The target is a sulfurtransferase, a predicted redox protein and regulator of disulfide-bond formation.

Target sequence: MDFQKEVDARGLNCPLPILRTKKALADMASGEVLKVLATDPGATRDFQAFAKQTGNELLSHAEVDKVFVFYMKRR

Starting nanobody, numbered sequentially along the chain: QLQLVESGGGLVQAGGSLRLSCTASGSVSLMGWFRQGPGKEREFVAVIDLSDGDTYYVDSVKGRFTISRDNAKNTLYLQMNSLKSEDTAVYYCAADRPGEYRLNYWGKGTRVTVSS

The predicted pose of the binder on its target:
Amino acid sequence: MDFQKEVDARGLNCPLPILRTKKALADMASGEVLKVLATDPGATRDFQAFAKQTGNELLSHAEVDKVFVFYMKRR
Amino acid sequence: QLQLVESGGGLVQAGGSLRLSCTASGSVSLMGWFRQGPGKEREFVAVIDLSDGDTYYVDSVKGRFTISRDNAKNTLYLQMNSLKSEDTAVYYCAADRPGEYRLNYWGKGTRVTVSS
Repeated sequence: MDFQKEVDARGLNCPLPILRTKKALADMASGEVLKVLATDPGATRDFQAFAKQTGNELLSHAEVDKVFVFYMKRR
Repeated sequence: QLQLVESGGGLVQAGGSLRLSCTASGSVSLMGWFRQGPGKEREFVAVIDLSDGDTYYVDSVKGRFTISRDNAKNTLYLQMNSLKSEDTAVYYCAADRPGEYRLNYWGKGTRVTVSS
């Protein structure tokens, strides 16, 4: 999937992946896509809640080799 | 060195309330609470981003716990209402310095025991 920015939050525990994601999205234009990497076991739940709470869209997520990959669309 | 001192822990009955405090010795931009229950890994509870006032909570405490800060005292609070036995844990204050976006500074913890 095409993306305009990437945040590497591997090795960070909740809540840092969502906070860094929040800061990155604030600098992005509406409709742009952010790729986020995370290893926190709770990351999927956190990002789903973050999308619902903020209105940014979680386009997709997957786990590859214990690394979660999220694609978020800036609202 | 940024130092964090927690207080306010204790024994409380289920359904009760307790307020924890954490005083920071220097400038911080992110402060939060974590907890570790018996035989469990440390888990996130709540955080406040002091740059904009945004707060985040783990789902299990939403609507029951409130994180806040007294800017004049450089003190973080966690108001815990409707306490449950599963809230029993050692509660740790954590923080970063401005610009770091890491929670590298931790207090010694304060114990909360919720009895039924």

All structures and effects on binding described here are computed rather than measured.

The D52N + Y101F mutant is written below as D52->N + Y101->F, and it ranks worse than the starting design. In the starting complex, binder D52 forms a salt bridge with target K22, while binder Y101 lies against target R20 and K23 and hydrogen-bonds to each. Removing the charge and the hydroxyl may weaken the match to this basic patch, although the mutant cannot be placed reliably.

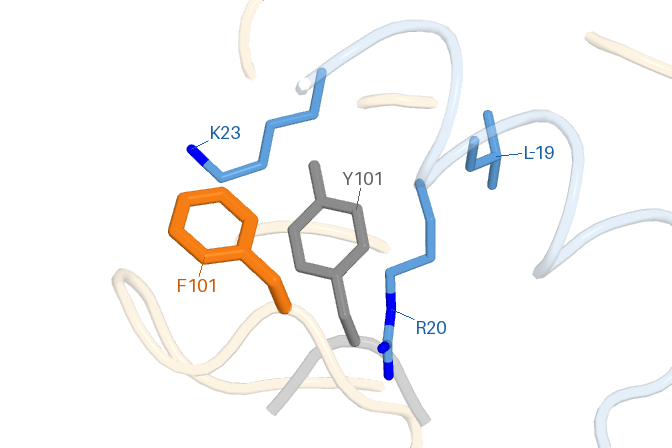
Y101->F near target L19, R20 and K23, with the old side chain in gray, the new one in orange and target residues in blue. Here and below, any dashes link polar atoms that lie close in one sampled model; the text follows the consensus of the predictions, so the two can differ.

S51->D + Y101->F is predicted to be neutral. Binder D51 turns a hydrogen bond with target K23 into a salt bridge. F101 keeps the backbone hydrogen bond to target R20 and still rests on K23, but loses the packing against R20 and the hydrogen bond to K23. These effects may offset each other, and the starting design remains the current lead.

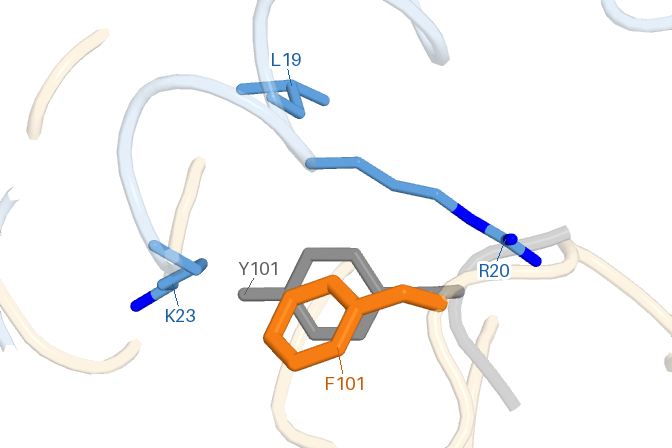
Y101->F beside target L19, R20 and K23.

D49->P + E100->R gives a predicted loss. Binder D49 pairs with target K22 and K23, whereas E100 only grazes target R20. No dependable complex is obtained, but removing acids and adding an arginine plausibly suits this positively charged surface poorly. Proline may also distort the backbone.

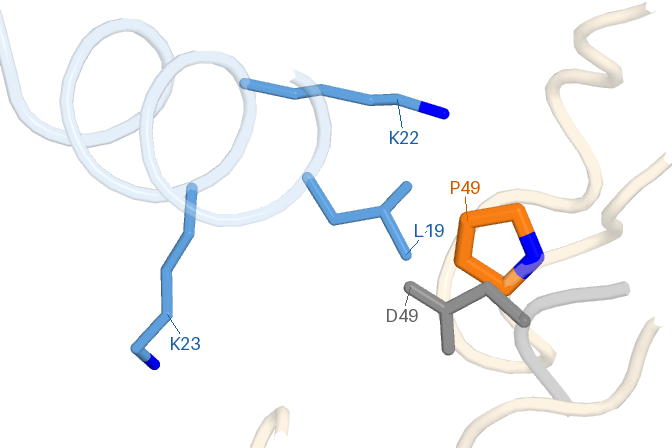
D49->P with target L19, K22 and K23.

V47->M + L103->M ranks worse than the current lead. Binder V47 sits against target P15 and L19, and binder L103 against target L16. The longer, more flexible methionines may fit this hydrophobic patch less well, though their placement is too uncertain to confirm it.

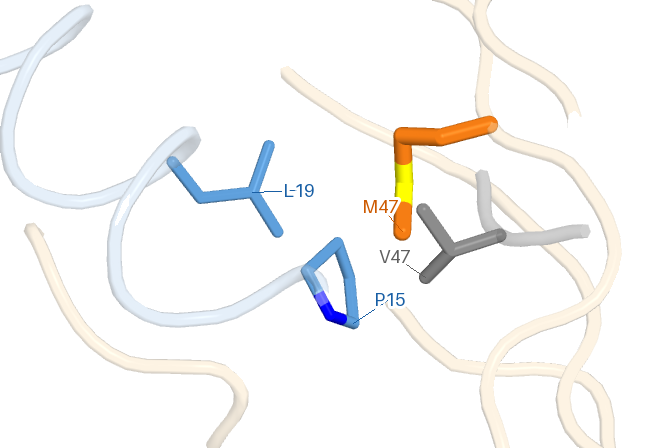
V47->M next to target P15 and L19.

L30->V + R102->N + N104->D is predicted to be beneficial and becomes the current lead. Binder R102 lies close to target R20, and N102 replaces this like-charge pairing with a hydrogen bond. The shorter V30 scarcely reaches target L19, and position 104 makes no lasting contact in either form. Elsewhere, binder T55 gains a backbone hydrogen bond to target Q53, binder D59 meets target R45, and binder V47 leaves L19. Relief of repulsion is a likely contributor, but it is not tested alone.

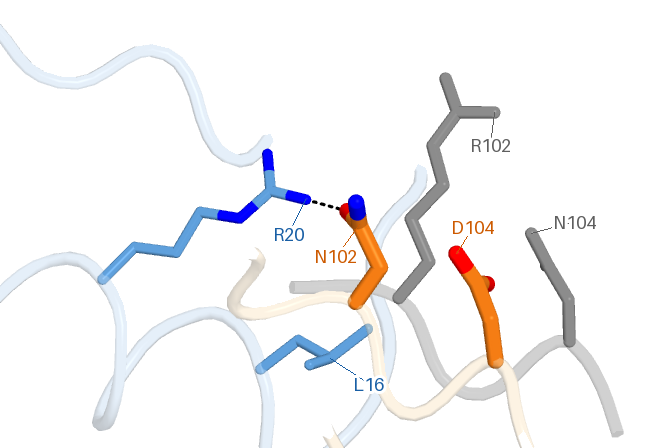
R102->N + N104->D with target L16 and R20.

Y56->I + L103->T produces a large predicted loss. In the current lead, the ring of binder Y56 rests against target I18, F50 and Q53, and binder L103 covers target P15 and L16. Both replacements are smaller and branch near the backbone, so they may leave these surfaces poorly filled. The mutant has no reliable bound structure.

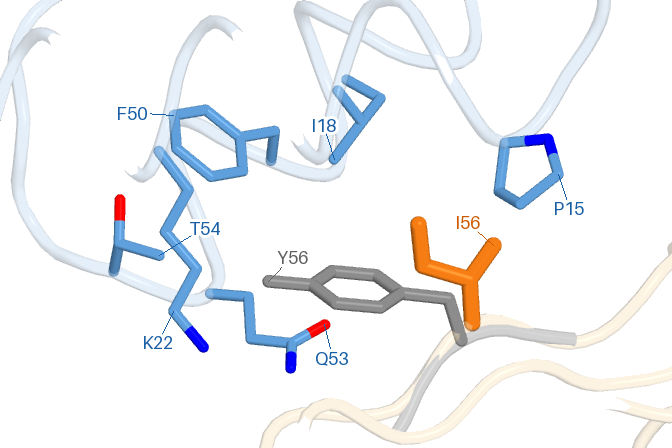
Y56->I laid onto the earlier design's pose, with target P15, I18, K22, F50, Q53 and T54.

D52->T + Y101->R ranks better, and both mutations are carried forward. The binder shifts on the target. Whereas Y101 contacts target L19, R20 and K23, R101 reaches a target loop, hydrogen-bonding to the R10 backbone and lying along L12. T52 gives up the salt bridge to target K22 and only brushes K23. Binder D49 switches from K22 to K23, T55 moves its backbone hydrogen bond from target Q53 to K22, V47 regains target L19, and D59 leaves target R45. Arginine's long aliphatic stem and polar tip may suit the loop well enough to outweigh the losses.

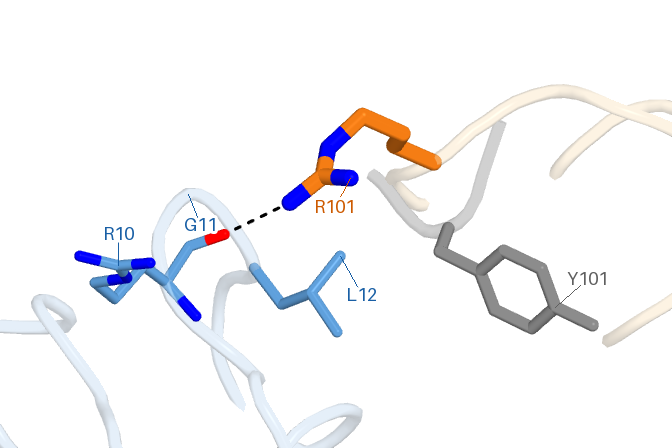
Y101->R with target R10, G11 and L12, the old binder laid onto the new pose.

V47->N + N102->V is expected to be a much weaker binder. In the current lead, binder V47 contacts target P15 and L19, while binder N102 now hydrogen-bonds to the backbone of target G11 and N13 and touches L12. The mutant cannot be positioned with confidence. It probably mismatches both sites, putting an amide against nonpolar residues and removing one that bonds to the loop.

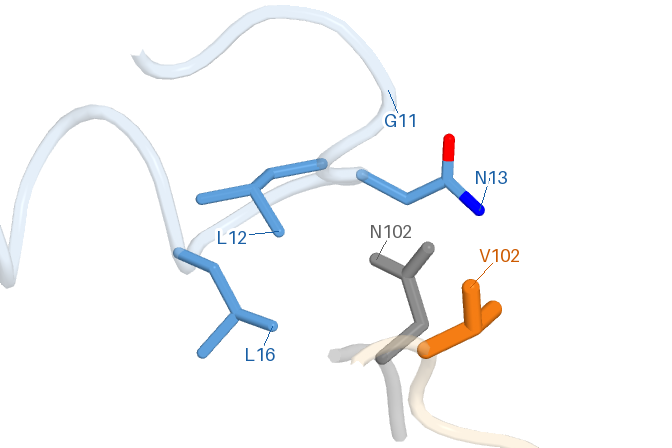
N102->V laid onto the earlier design's pose, with target G11, L12, N13 and L16.

V30->L + R101->Y, which restores two starting residues, ranks far worse. Binder L30 still contacts target L19, but Y101 abandons target R10 and L12 for R20 and K23. The binder shifts again, losing its D49 salt bridge to K23, its T55 backbone bond to target K22 and its Y56 packing against target Q53. This suggests that R101 helps hold the favored orientation, although L30 may share responsibility.

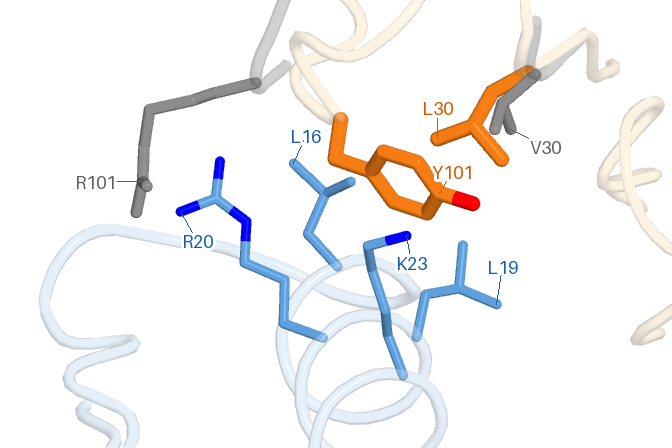
V30->L + R101->Y with target L16, L19, R20 and K23, the old binder laid onto the new pose.

V30->I + D49->W is predicted to be strongly deleterious. Binder I30 reaches target L16 as well as L19, and W49 spreads over target L19, R20 and K23 at the expense of the K23 salt bridge. The added nonpolar contact apparently cannot replace an acid facing lysine.

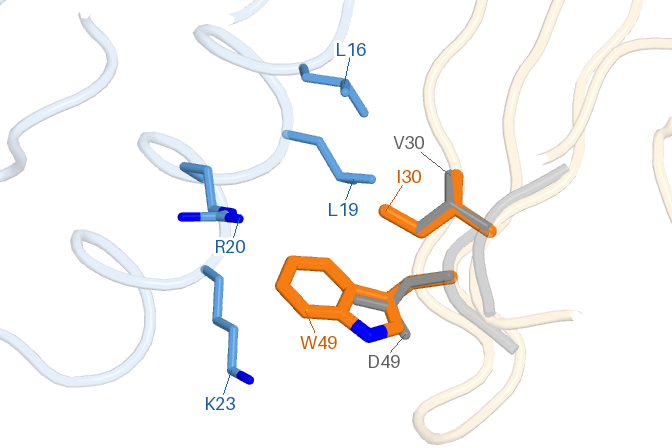
V30->I + D49->W against target L16, L19, R20 and K23.

With D54->G + L103->I, the predicted loss is large. The local changes explain little: binder D54 only skims target L19 and K23, G54 makes no stable contact, and I103 retains target L16. Elsewhere, binder T52 settles against K23, but the D49 salt bridge to K23 and the T55 backbone bond to target K22 disappear. Glycine may loosen the binder loop that presents these groups.

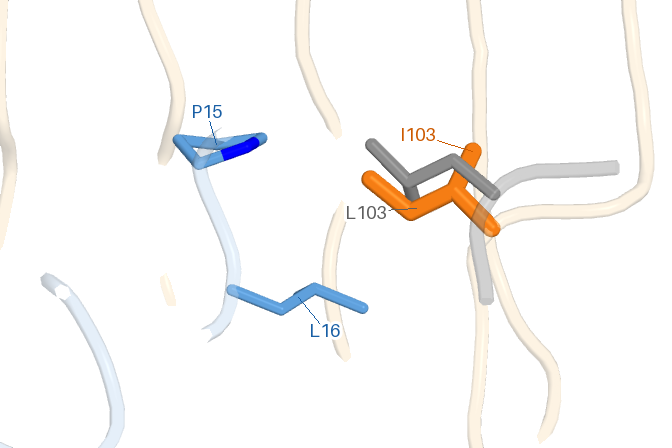
L103->I beside target P15 and L16.

Y56->Q + R101->F ranks far below the current lead. Binder Q56 keeps contact with target I18 but not F50 or Q53, and binder K62 also loses its packing against Q53. F101 has no side-chain donor for the target R10 backbone and only grazes L12, L16 and R20. Reduced aromatic packing and the lost loop bond may both contribute.

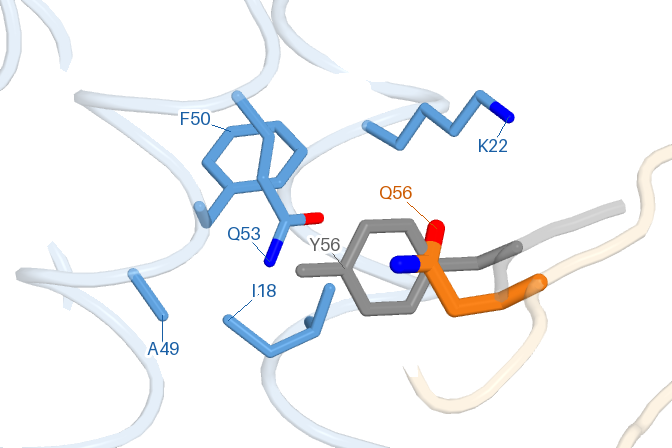
Y56->Q among target I18, K22, A49, F50 and Q53.

D49->R + Y56->F is expected to bind much more weakly. R49 puts a positive charge where binder D49 pairs with target K23. F56 preserves the ring that meets target I18, F50 and Q53 in the current lead, but lacks the hydroxyl. Charge repulsion is a plausible cause, though there is no trustworthy structure and the two effects cannot be separated.

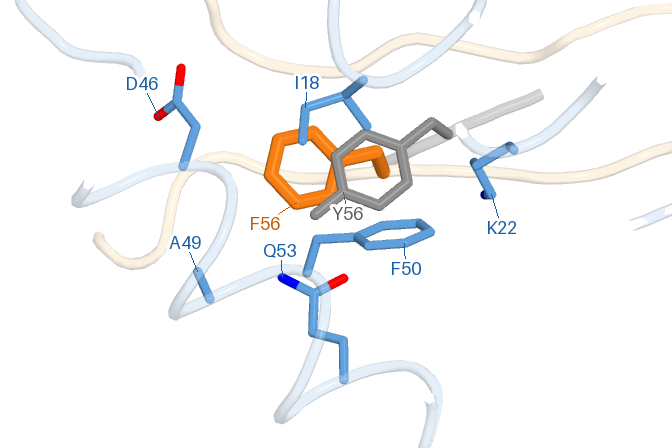
Y56->F with target I18, K22, D46, A49, F50 and Q53.

N102->M + L103->I gives a large predicted loss. Binder M102 touches target N13 but forfeits asparagine's hydrogen bonds to the G11 and N13 backbone, and binder T55 loses its bond to target K22. I103 keeps target L16 and adds a backbone hydrogen bond to N13, while binder V30 also reaches L16. These additions seem insufficient to replace the lost polar contacts.

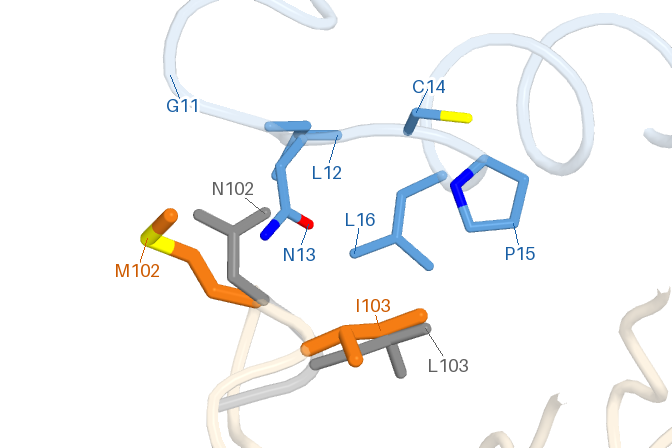
N102->M + L103->I along target G11 through L16.

R101->F + N102->Q is predicted to be highly deleterious. Binder F101 again loses the bond to target R10 and makes only glancing contacts. Q102 keeps target G11 and L12 but misses the N13 backbone, and the bond from binder T55 to target K22 is lost. The loop appears to need precisely placed donors, which the longer amide may supply only in part.

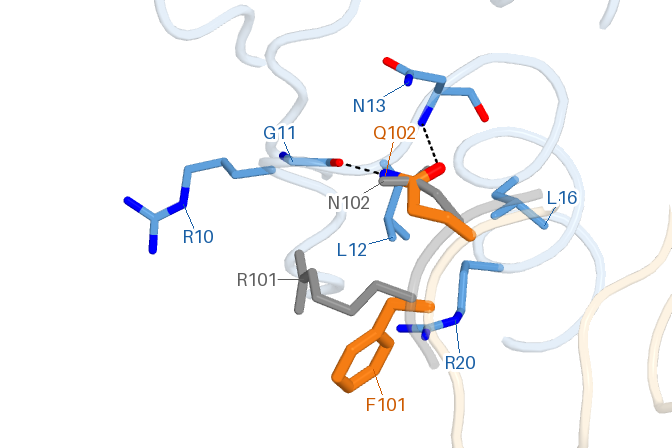
R101->F + N102->Q with target R10 through N13, L16 and R20.

T52->D + T55->W yields a predicted gain and becomes the current lead. The restored binder D52 forms a salt bridge with target K23, rather than its original partner K22. W55 keeps the backbone hydrogen bond to K22, while binder K62 loses a hydrogen bond to target Q53. The new charge pair is a plausible source of the gain. The contacts reveal no specific role for the tryptophan ring, though one is not excluded.

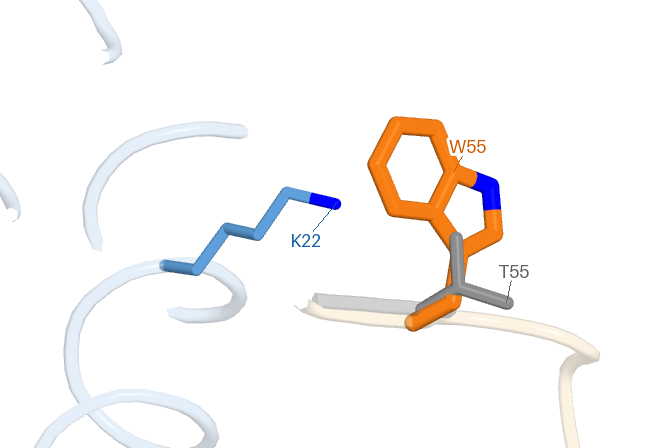
T55->W next to target K22.

This mutant is the best overall and ranks far better than the start, with a confidently predicted interface. It carries L30->V + T55->W + Y101->R + R102->N + N104->D.

Final sequence: QLQLVESGGGLVQAGGSLRLSCTASGSVSVMGWFRQGPGKEREFVAVIDLSDGDWYYVDSVKGRFTISRDNAKNTLYLQMNSLKSEDTAVYYCAADRPGERNLDYWGKGTRVTVSS

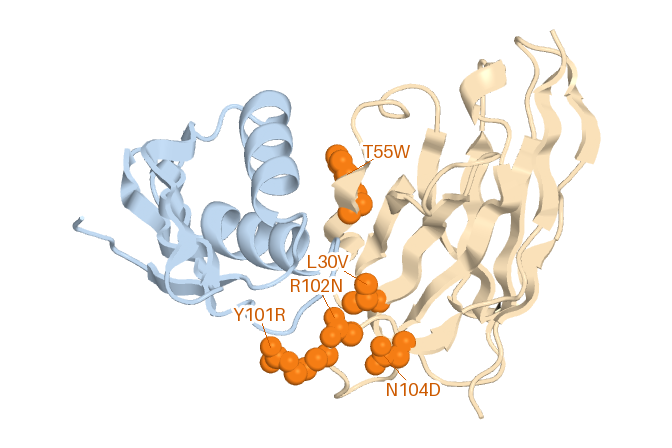
The final complex, with the target in pale blue, the binder in pale orange and side chains that differ from the start as orange spheres.

The predictions favor a binder that matches each part of this site chemically. Target K22 and K23 call for acids, supplied by binder D49, D52 and D54, alongside a backbone hydrogen bond from position 55. The target loop from R10 to N13 favors side chains that can hydrogen-bond to its backbone, here a long arginine at binder position 101 and a short asparagine at 102. The nonpolar patch at target C14, P15 and L19 suits binder F44 and V47. Target I18, F50 and Q53 favor tyrosine at binder position 56, with Y57, D59 and K62 also engaging Q53.

The predictions disfavor replacing binder D49 with proline or a bulky or basic residue, placing a positive charge close to target R20, and putting hydrophobic residues at 101 or 102 once the loop is engaged. Every mutant that alters binder V47, D54, Y56 or L103 also ranks worse, so these are best retained. Because the mutations are evaluated in combination, each single-position preference remains an inference.